Design review: an antibody Fv against the Cmr5 protein of Lentisphaerota

The target is Cmr5, a CRISPR type III-B/RAMP module-associated protein from Lentisphaerota; the sequence shown may be one domain of it. The binder is an antibody Fv, a paired VH and VL.

Target sequence: MNLEQIRAHNALTATQNPDRRLRGEYVKKIPAMIIQNGLLGAIAFALGKKDNDYKNIFSAVLTHLSSDQIRLNLETQPEALEVFLEALAGESSAVLRAITTETLAYLNYLRRFVAKEE
Starting binder, VH then VL: VH: EVQLQQSGAELVRPGASVKLSCTASGFTFTISSIHWVKQRPEQGLEWIGRILPSNGDTRYAPKFQDKATITADTSSNTAYLQLSSLTSEDTAVYYCTRNKIGGLPRFDYWGQGTTLTVSS VL: DIQMTQTTSSLSASLGDRVTISCRASQDVGSGVNWYQQKPDGTVKLLIYYTSELQSGVPSRFSGSGSGTDYSLTISNLEQEDIATYFCQQNYNRPLTFGGGTKLEIK

Here is the predicted structure of the unmutated complex.
């Protein structure tokens, strides 16, 4: 599979997870939040919320980023968003940019598939 | 003062198993991944695999899938590499090294290496 | 698996020289290349990550460059402590793979 197919497959799979419900209204907001406040800021925002709506979306992102097929080889844990934030805070701008770019590309597919189910 | 202290040299017979250790200090063990690397003069450096100590998740190079088992004990901050069915091809220096979770793999701290000799 | 090739297995150079060590990947590795130094005593140290990012505590006479399949490590103003073997490593795809190494000796 090529990278676009992997992004799409992982996004579709994430919408089918009964344990991590995704809501389109929240998925739509995250790309702009990342663009305006950076990936670190968006994750910190999700961690500050009482409910799991944003955390579920970032769990899907972490699951995608840990995929053997996406050519970043990130070592992530979908259930450990705080650990991921702390690790990213220590990374160079170049590494952060690479991870952010892949996150945004994946979210384009996730938005599309979640919106279809609404 | 990040340190990865590896166990001492091993001399073992073919067909046996061995378990090498790597004890971490000076950093939070559970927010890193521990990787193992094999070095032979004629083959250079080979990545064996890694473990995430926080949940025990492992990944292996296909070449080592049936040879190596990586484990970790968070109570002692120690990672282990077990090698089974030893042959002369397993004679090498074995390094443990770390990477932070959430970043691209780069091995910023290395253990001193453990020499394994498999001799009949 | 991505093969990393360092065609030069050993180099001799003089103190103060500028040395460039080359590394070629069997496919595009998206700038995901690291460089390591191994001293004669076996001590291994990260020098450069993500093609050109200098690791903290590494002297600025070390630099990295490249893109696509072709990468290099440059050591300017060579010093006695730079006697070592230098390895490139890709972190683009698993399994992570290393070049065969380039041993640097000083005349």
């Amino acid at each position: 599979m090529n990278l676009e197919q992997i992004r799409a497959h992982n996004a579709l799979t994430a919408t089918q997870n009964p344990d991590r419900r995704l809501r389109g209204e929240y998925v739509k907001k995250i790309p702009a939040m990342i663009i305006q406040n950076g990936l670190l800021g968006a994750i910190a925002f999700a961690l500050g919320k009482k409910d799991n709506d944003y955390k579920n979306i970032f769990s899907a992102v972490l699951t995608h980023l840990s995929s053997d097929q996406i050519r970043l080889n990130l070592e992530t844990q979908p259930e450990a968003l705080e650990v991921f934030l702390e690790a990213l805070a220590g990374e160079s701008s170049a590494v952060l940019r690479a991870i952010t770019t892949e996150t945004l590309a994946y979210l384009n597919y996730l938005r599309r598939f979640v919106a279809k189910e609404e | 003062e990040v340190q990865l202290q590896q166990s001492g040299a091993e001399l073992v017979r073919p067909g046996a198993s061995v378990k090498l250790s790597c004890t971490a200090s000076g950093f939070t063990f559970t927010i890193s991944s521990i990787h193992w690397v094999k070095q032979r003069p004629e083959q250079g450096l080979e990545w064996i695999g890694r473990i995430l100590p926080s949940n025990g998740d492992t990944r292996y190079a296909p070449k080592f899938q049936d040879k190596a088992t990586i484990t970790a004990d968070t109570s002692s901050n120690t990672a282990y590499l077990q090698l089974s069915s030893l042959t002369s091809e397993d004679t090498a220096v074995y390094y443990c090294t770390r990477n932070k979770i959430g970043g691209l793999p780069r091995f910023d701290y290395w253990g001193q290496g453990t020499t394994l000799t498999v001799s009949s | 698996d991505i093969q990393m090739t360092q065609t030069t297995s050993s180099l001799s150079a003089s103190l103060g020289d500028r040395v460039t060590i080359s590394c070629r990947a069997s496919q595009d590795v998206g700038s995901g290349v690291n460089w390591y130094q191994q001293k004669p005593d076996g001590t291994v140290k990260l020098l450069i990550y993500y093609t050109s990012e200098l690791q903290s505590g590494v002297p600025s006479r070390f630099s990295g460059s490249g893109s696509g399949t072709d990468y290099s490590l440059t050591i300017s103003n060579l010093e006695q402590e730079d006697i070592a073997t230098y390895f490139c490593q890709q972190n683009y795809n698993r399994p992570l793979t290393f070049g065969g190494g380039t041993k640097l000796e000083i005349k």

Binder residues carry the prefix H: (heavy chain) or L: (light chain), target residues have none, and numbering runs sequentially along each chain. Structures and binding effects alike were computed, not measured; however plausible, they remain predictions.

The site joined a loop running from D68 to E79 with helix residues such as V83, E86, A87, V95 and A98, and with E91 and S92 in a nearby loop. It was rich in acid (D68, E75, E79, E86, E91), with R71 as a basic exception and a nonpolar patch around L72, L74 and V95. In the starting model, H:S33, H:H35 and H:R50 all engaged E75, H:L104 covered the nonpolar patch, H:R106 paired with E91, and L:R94 paired with D68.

1. The first variant carried two CDR-H3 edits, G to L at position H:103 and P to V at position H:105. H:G103 had only brushed L74, E75 and E91, while H:P105 had rested on N73. For the binder in complex with the target, the pair was predicted to be an affinity-neutral change, and the starting design stayed the current lead. H:L103 now lay against A87 and E91, and H:V105 touched N73 and E75 and formed a backbone-to-backbone H-bond with N73. A nonpolar leucine beside charged E91 may have earned little.

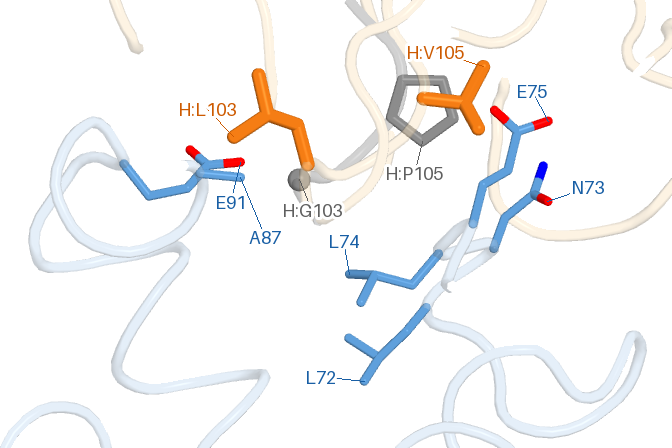
H:G103L and H:P105V near N73, L74, E75, A87 and E91, with old side chains in gray, new ones in orange and target residues in blue. Only one of the repeated predictions is pictured each time, with dashes for its possible hydrogen bonds; only those that persist from model to model count as bonds in the text.

2. The next variant combined I to Y at position H:31 in CDR-H1 with E to Q at position L:53 in CDR-L2. H:I31 had lain against V83; L:E53 had made only slight contact with S92 and A94. The binding of this variant was predicted to be weaker than that of the current lead, which was kept. Neither new side chain was placed with confidence, so the contacts do not explain the loss. The bulkier, more polar tyrosine may have suited V83 less well than isoleucine.

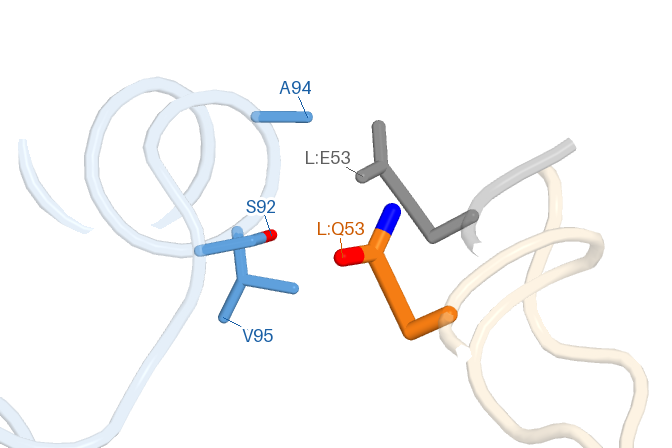
L:E53Q beside S92, A94 and V95.

3. Two CDR-H2 edits followed: R to K at position H:50 and N to S at position H:55. H:R50 had formed a salt bridge with E75, whereas H:N55 had no lasting contact with the target. Modeling suggested that the binder lost affinity upon these edits, and the current lead was unchanged. Neither new residue had a reliable position. Lysine keeps the positive charge, so charge alone does not account for the result, and the contacts leave it unexplained.

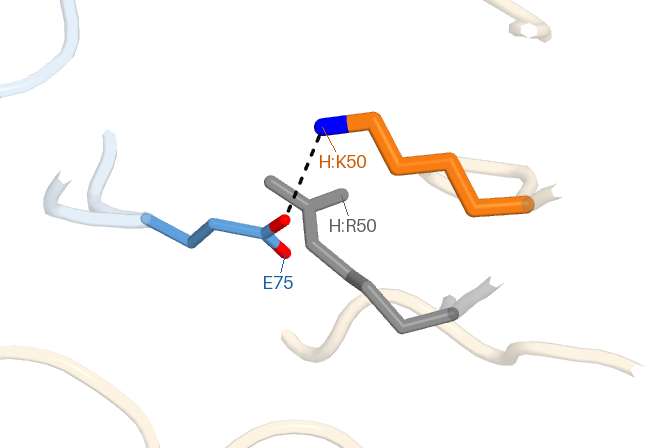
H:R50K facing E75.

4. This variant made a single edit, P to I at position H:105 in CDR-H3, where proline had rested on N73. For the binder in complex with the target, it was predicted to be a strongly affinity-enhancing change, and H:I105 was carried forward in a new current lead. The isoleucine formed a backbone-to-backbone H-bond with N73 and lay against N73, L74 and E75. H:V105 had shown the same H-bond without a predicted gain, though alongside H:G103L, so the larger nonpolar side chain's added contact with L74 is a likely contributor.

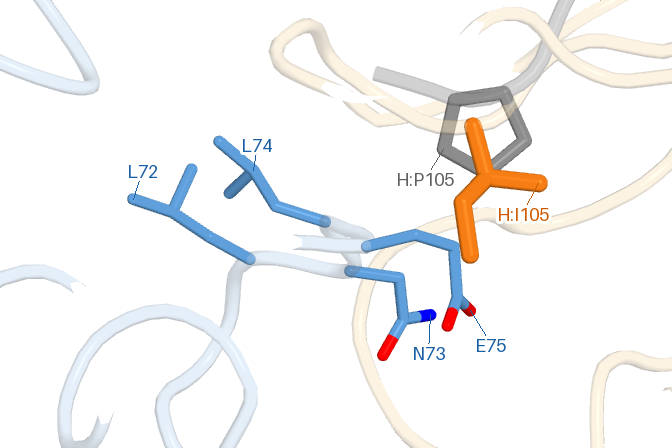
H:P105I beside L72, N73, L74 and E75.

5. Two light-chain edits came next: Y to F at position L:50 in CDR-L2 and R to I at position L:94 in CDR-L3. L:Y50 had lain against V95, and L:R94 had formed salt bridges with D68 and E75. The variant's binding was predicted to be far weaker than that of the current lead, which stood. L:F50 still covered V95 and reached A94, but L:I94 only grazed D68 and N73. An uncharged, nonpolar side chain cannot pair with those acids, a probable part of the loss, although the edits were not separated.

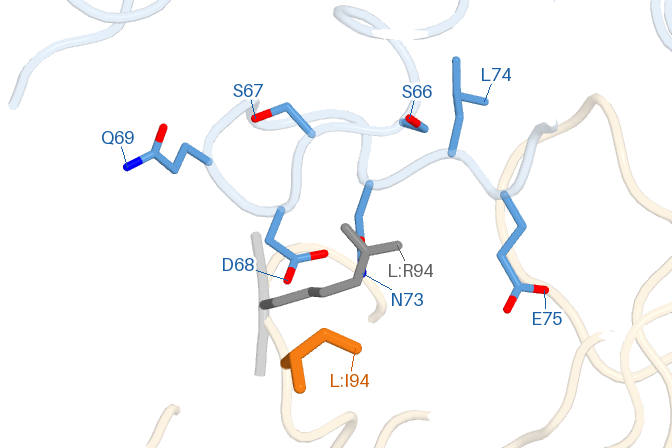
L:R94I among D68, Q69, N73, L74 and E75.

6. Three heavy-chain edits were made together: I to Y at position H:31, I to G at position H:101 and I to P at position H:105. H:I31 had touched V83, H:I101 had lain along E75, T76 and Q77, and H:I105 had held N73, L74 and E75. Modeling suggested that the binder lost a great deal of affinity, and the current lead remained. None of the new residues was placed confidently. Glycine and proline removed nonpolar surface from CDR-H3, which may have contributed, but the share of each edit is unknown.

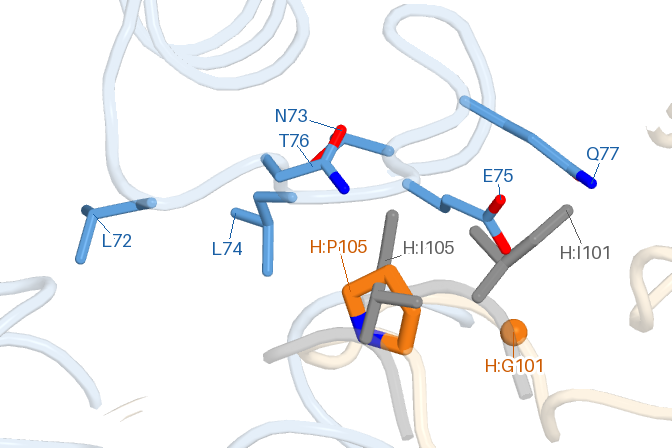
H:I101G and H:I105P near N73, L74, E75, T76 and Q77.

7. This variant paired I to K at position H:31 with Y to S at position L:92 in CDR-L3. H:I31 had lain against V83; L:Y92 had covered R71 and formed an H-bond to it. For the binder in complex with the target, the pair was predicted to be an affinity-enhancing change, and both edits entered the new current lead. H:K31 kept its contact with V83 and added a salt bridge with E86, while L:S92 had only light contacts and L:D28 now paired with R71. The opposite charges of lysine and E86 offer a likely reason, though the edits came together.

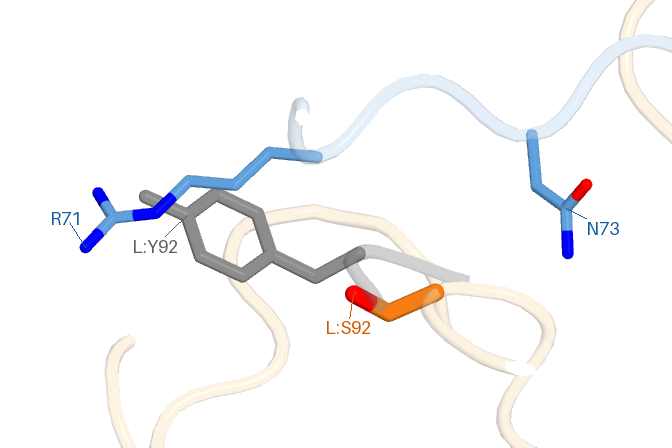
L:Y92S near R71 and N73.

8. A lone edit changed R to F at position L:94. In the current lead, L:R94 had formed salt bridges with D68 and E75 and H-bonds to D68 and N73. The variant's binding was predicted to be weaker than that of the current lead, which was retained. L:F94 rested on N73 alone, while H:R59 gained a salt bridge with D68. A nonpolar aromatic ring probably could not replace the lost polar and charged contacts.

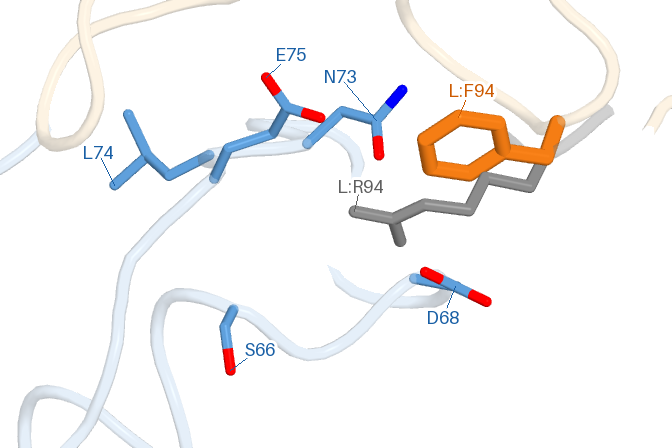
L:R94F among D68, N73, L74 and E75.

9. Two heavy-chain edits were combined: N to K at position H:55 and G to R at position H:102 in CDR-H3. H:N55 had just reached E79, and H:G102 had shared a backbone-to-backbone H-bond with E75. Modeling suggested a large loss of affinity, and the current lead did not change. H:K55 lay against E79. H:R102 kept the E75 H-bond, spread over Q77, V83, F84 and A87, and formed an H-bond to the backbone of A80. More contact did not mean stronger predicted binding; arginine's bulk in place of glycine may have disturbed neighbors, as H:R50 and H:I101 lost their packing against E75.

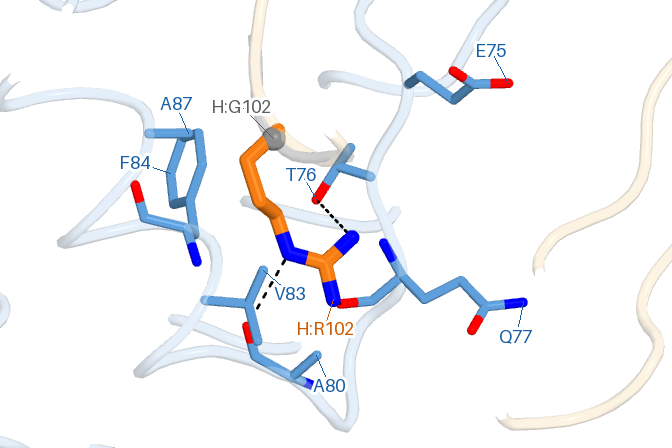
H:G102R near E75, Q77, A80, V83, F84 and A87.

10. Three edits were made at the E75 side of the site: S to A at position H:33, R to N at position H:50 and L to M at position H:52. H:S33 and H:L52 had lain against E75, and H:R50 had formed a salt bridge with it. For the binder in complex with the target, the trio was predicted to be an affinity-neutral change, and none of it was carried forward. H:N50 formed an H-bond to E75, H:M52 touched E75 and Q77, and H:A33 hardly met E75. Polar asparagine may have partly made up for the missing charge.

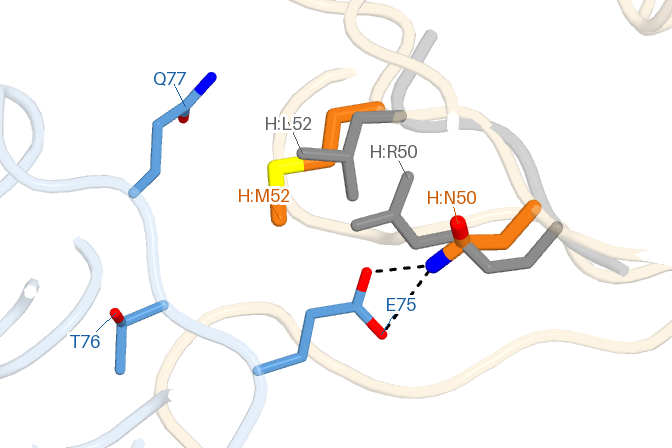
H:R50N and H:L52M facing E75, T76 and Q77.

11. A single CDR-H3 edit changed L to A at position H:104, where leucine had covered L72, L74 and V95 and formed a backbone H-bond to E91. The variant's binding was predicted to be weaker than that of the current lead, which stayed in place. H:A104 kept only V95, even as H:S33 and H:H35 gained H-bonds to E75. The smaller side chain probably left the nonpolar patch less well covered.

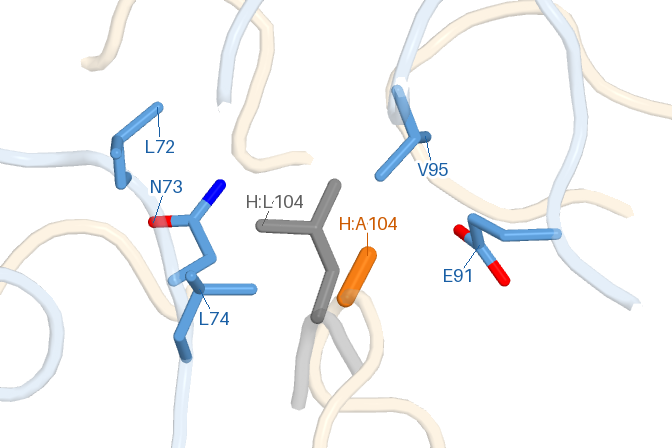
H:L104A beside L72, N73, L74, E91 and V95.

12. Three edits were joined: S to Y at position H:54 in CDR-H2, S to Y at position L:92 and R to H at position L:94. H:S54 had formed an H-bond to Q77, L:S92 had made only passing contacts, and L:R94 had engaged D68, N73 and E75. Modeling suggested that the binder gained affinity, and all three edits entered the new current lead. H:Y54 covered Q77 and E79 and formed an H-bond to E79. L:Y92 lay over Q69 and R71 with a backbone-to-backbone H-bond to Q69, and L:H94 kept its hold on D68. Larger aromatic side chains probably helped, but no single edit can be credited.

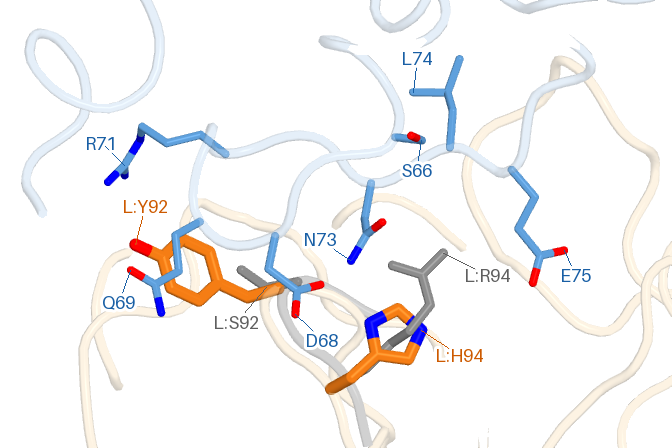
L:S92Y and L:R94H near D68, Q69, R71, N73 and E75.

13. One edit changed K to S at position H:100 in CDR-H3, where lysine had only skimmed A87. For the binder in complex with the target, this was predicted to be a strongly affinity-reducing change, and H:K100 was kept. H:S100 had no lasting contact, H:Y54 lost E79, and H:I105 lost its backbone H-bond with N73. Direct contacts do not explain so large an effect; losing a positive charge near an acidic surface may be part of it.

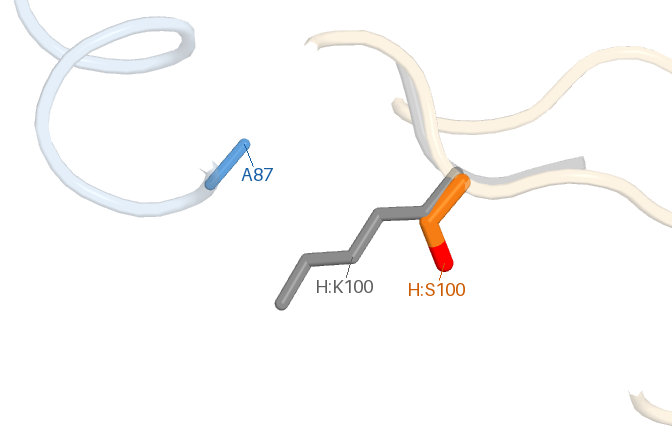
H:K100S near A87.

14. Three heavy-chain edits were combined: K to S at position H:31, Y to E at position H:54 and L to V at position H:104. H:K31 had paired with E86, H:Y54 had held Q77 and E79, and H:L104 had covered L72, L74 and V95. The variant's binding was predicted to be far weaker than that of the current lead, which was kept. H:S31 scarcely met V83, H:E54 touched Q77 but not E79, and H:V104 no longer reached L72. Removing a positive charge and adding a negative one beside acidic residues was probably unfavorable, though the edits were not separated.

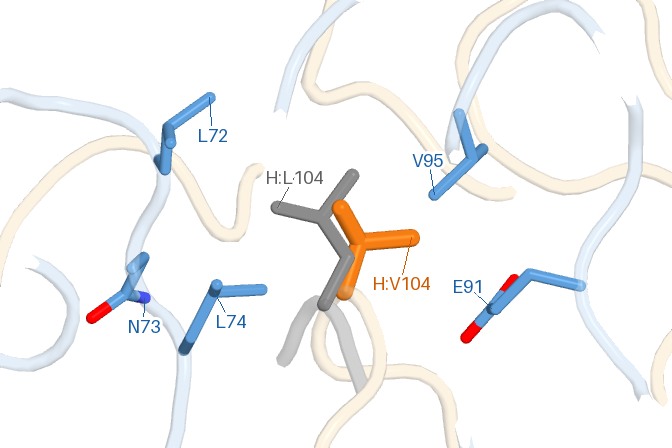
H:L104V beside L72, N73, L74, E91 and V95.

15. This variant joined G to A at position H:102 with G to R at position L:30 in CDR-L1. H:G102 had shared its backbone-to-backbone H-bond with E75, and L:G30 had only grazed R71. Modeling suggested that the binder lost a great deal of affinity, and the current lead was unchanged. Neither new residue was placed with confidence, so the contacts give no firm cause. Placing arginine near R71 may have brought like charges together.

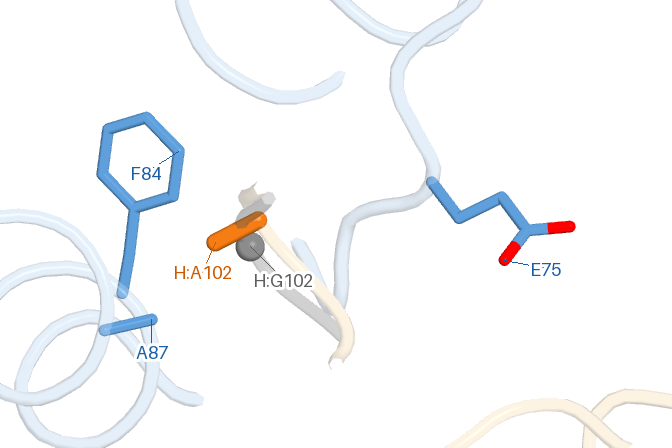
H:G102A near E75, F84 and A87.

The overall best was therefore the lead set by the twelfth variant. It differed from the start by H:I31K, H:S54Y, H:P105I and L:R94H, with L:92 back to its original tyrosine, and its predicted binding was far stronger than the starting design's.

Final binder, VH then VL: VH: EVQLQQSGAELVRPGASVKLSCTASGFTFTKSSIHWVKQRPEQGLEWIGRILPYNGDTRYAPKFQDKATITADTSSNTAYLQLSSLTSEDTAVYYCTRNKIGGLIRFDYWGQGTTLTVSS VL: DIQMTQTTSSLSASLGDRVTISCRASQDVGSGVNWYQQKPDGTVKLLIYYTSELQSGVPSRFSGSGSGTDYSLTISNLEQEDIATYFCQQNYNHPLTFGGGTKLEIK

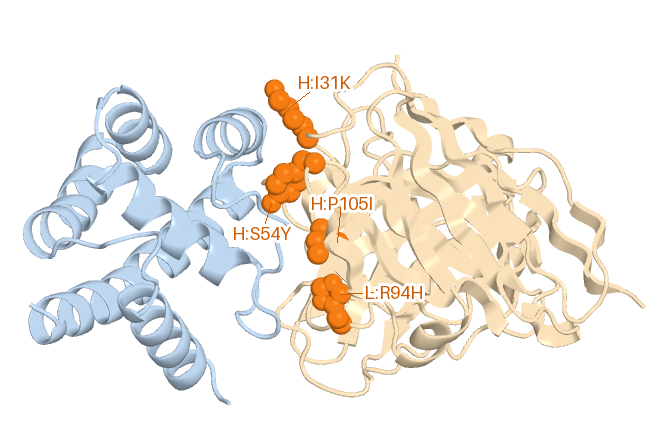
The whole final complex, target in pale blue and binder in pale orange, with side chains that differ from the start as orange spheres.

What this target wants from a binder, as far as the predictions favor anything, is a heavy chain that serves E75 and covers the nonpolar patch. In the final model, H:S33, H:H35, H:N99 and the backbone of H:G102 formed H-bonds with E75, and H:R50 paired with it. Position H:50 was not strictly tied to arginine, since asparagine was tolerated in company. The clearest lessons came from single edits: isoleucine at H:105 over N73 and L74, leucine rather than alanine at H:104, and lysine kept at H:100, for reasons the contacts leave open.

The acidic rim favored lysine at H:31, facing E86, and tyrosine at H:54, facing Q77 and E79, though both arrived with other edits. At L:94, a side chain able to hold D68 was favored: arginine outdid phenylalanine directly, and histidine appeared in the best design. L:92 remained open, because serine and tyrosine each featured in a predicted gain. The predictions advised against nonpolar residues at L:94, a shortened side chain at H:104 and, with less certainty, any replacement of glycine at H:102 or a negative charge at H:54.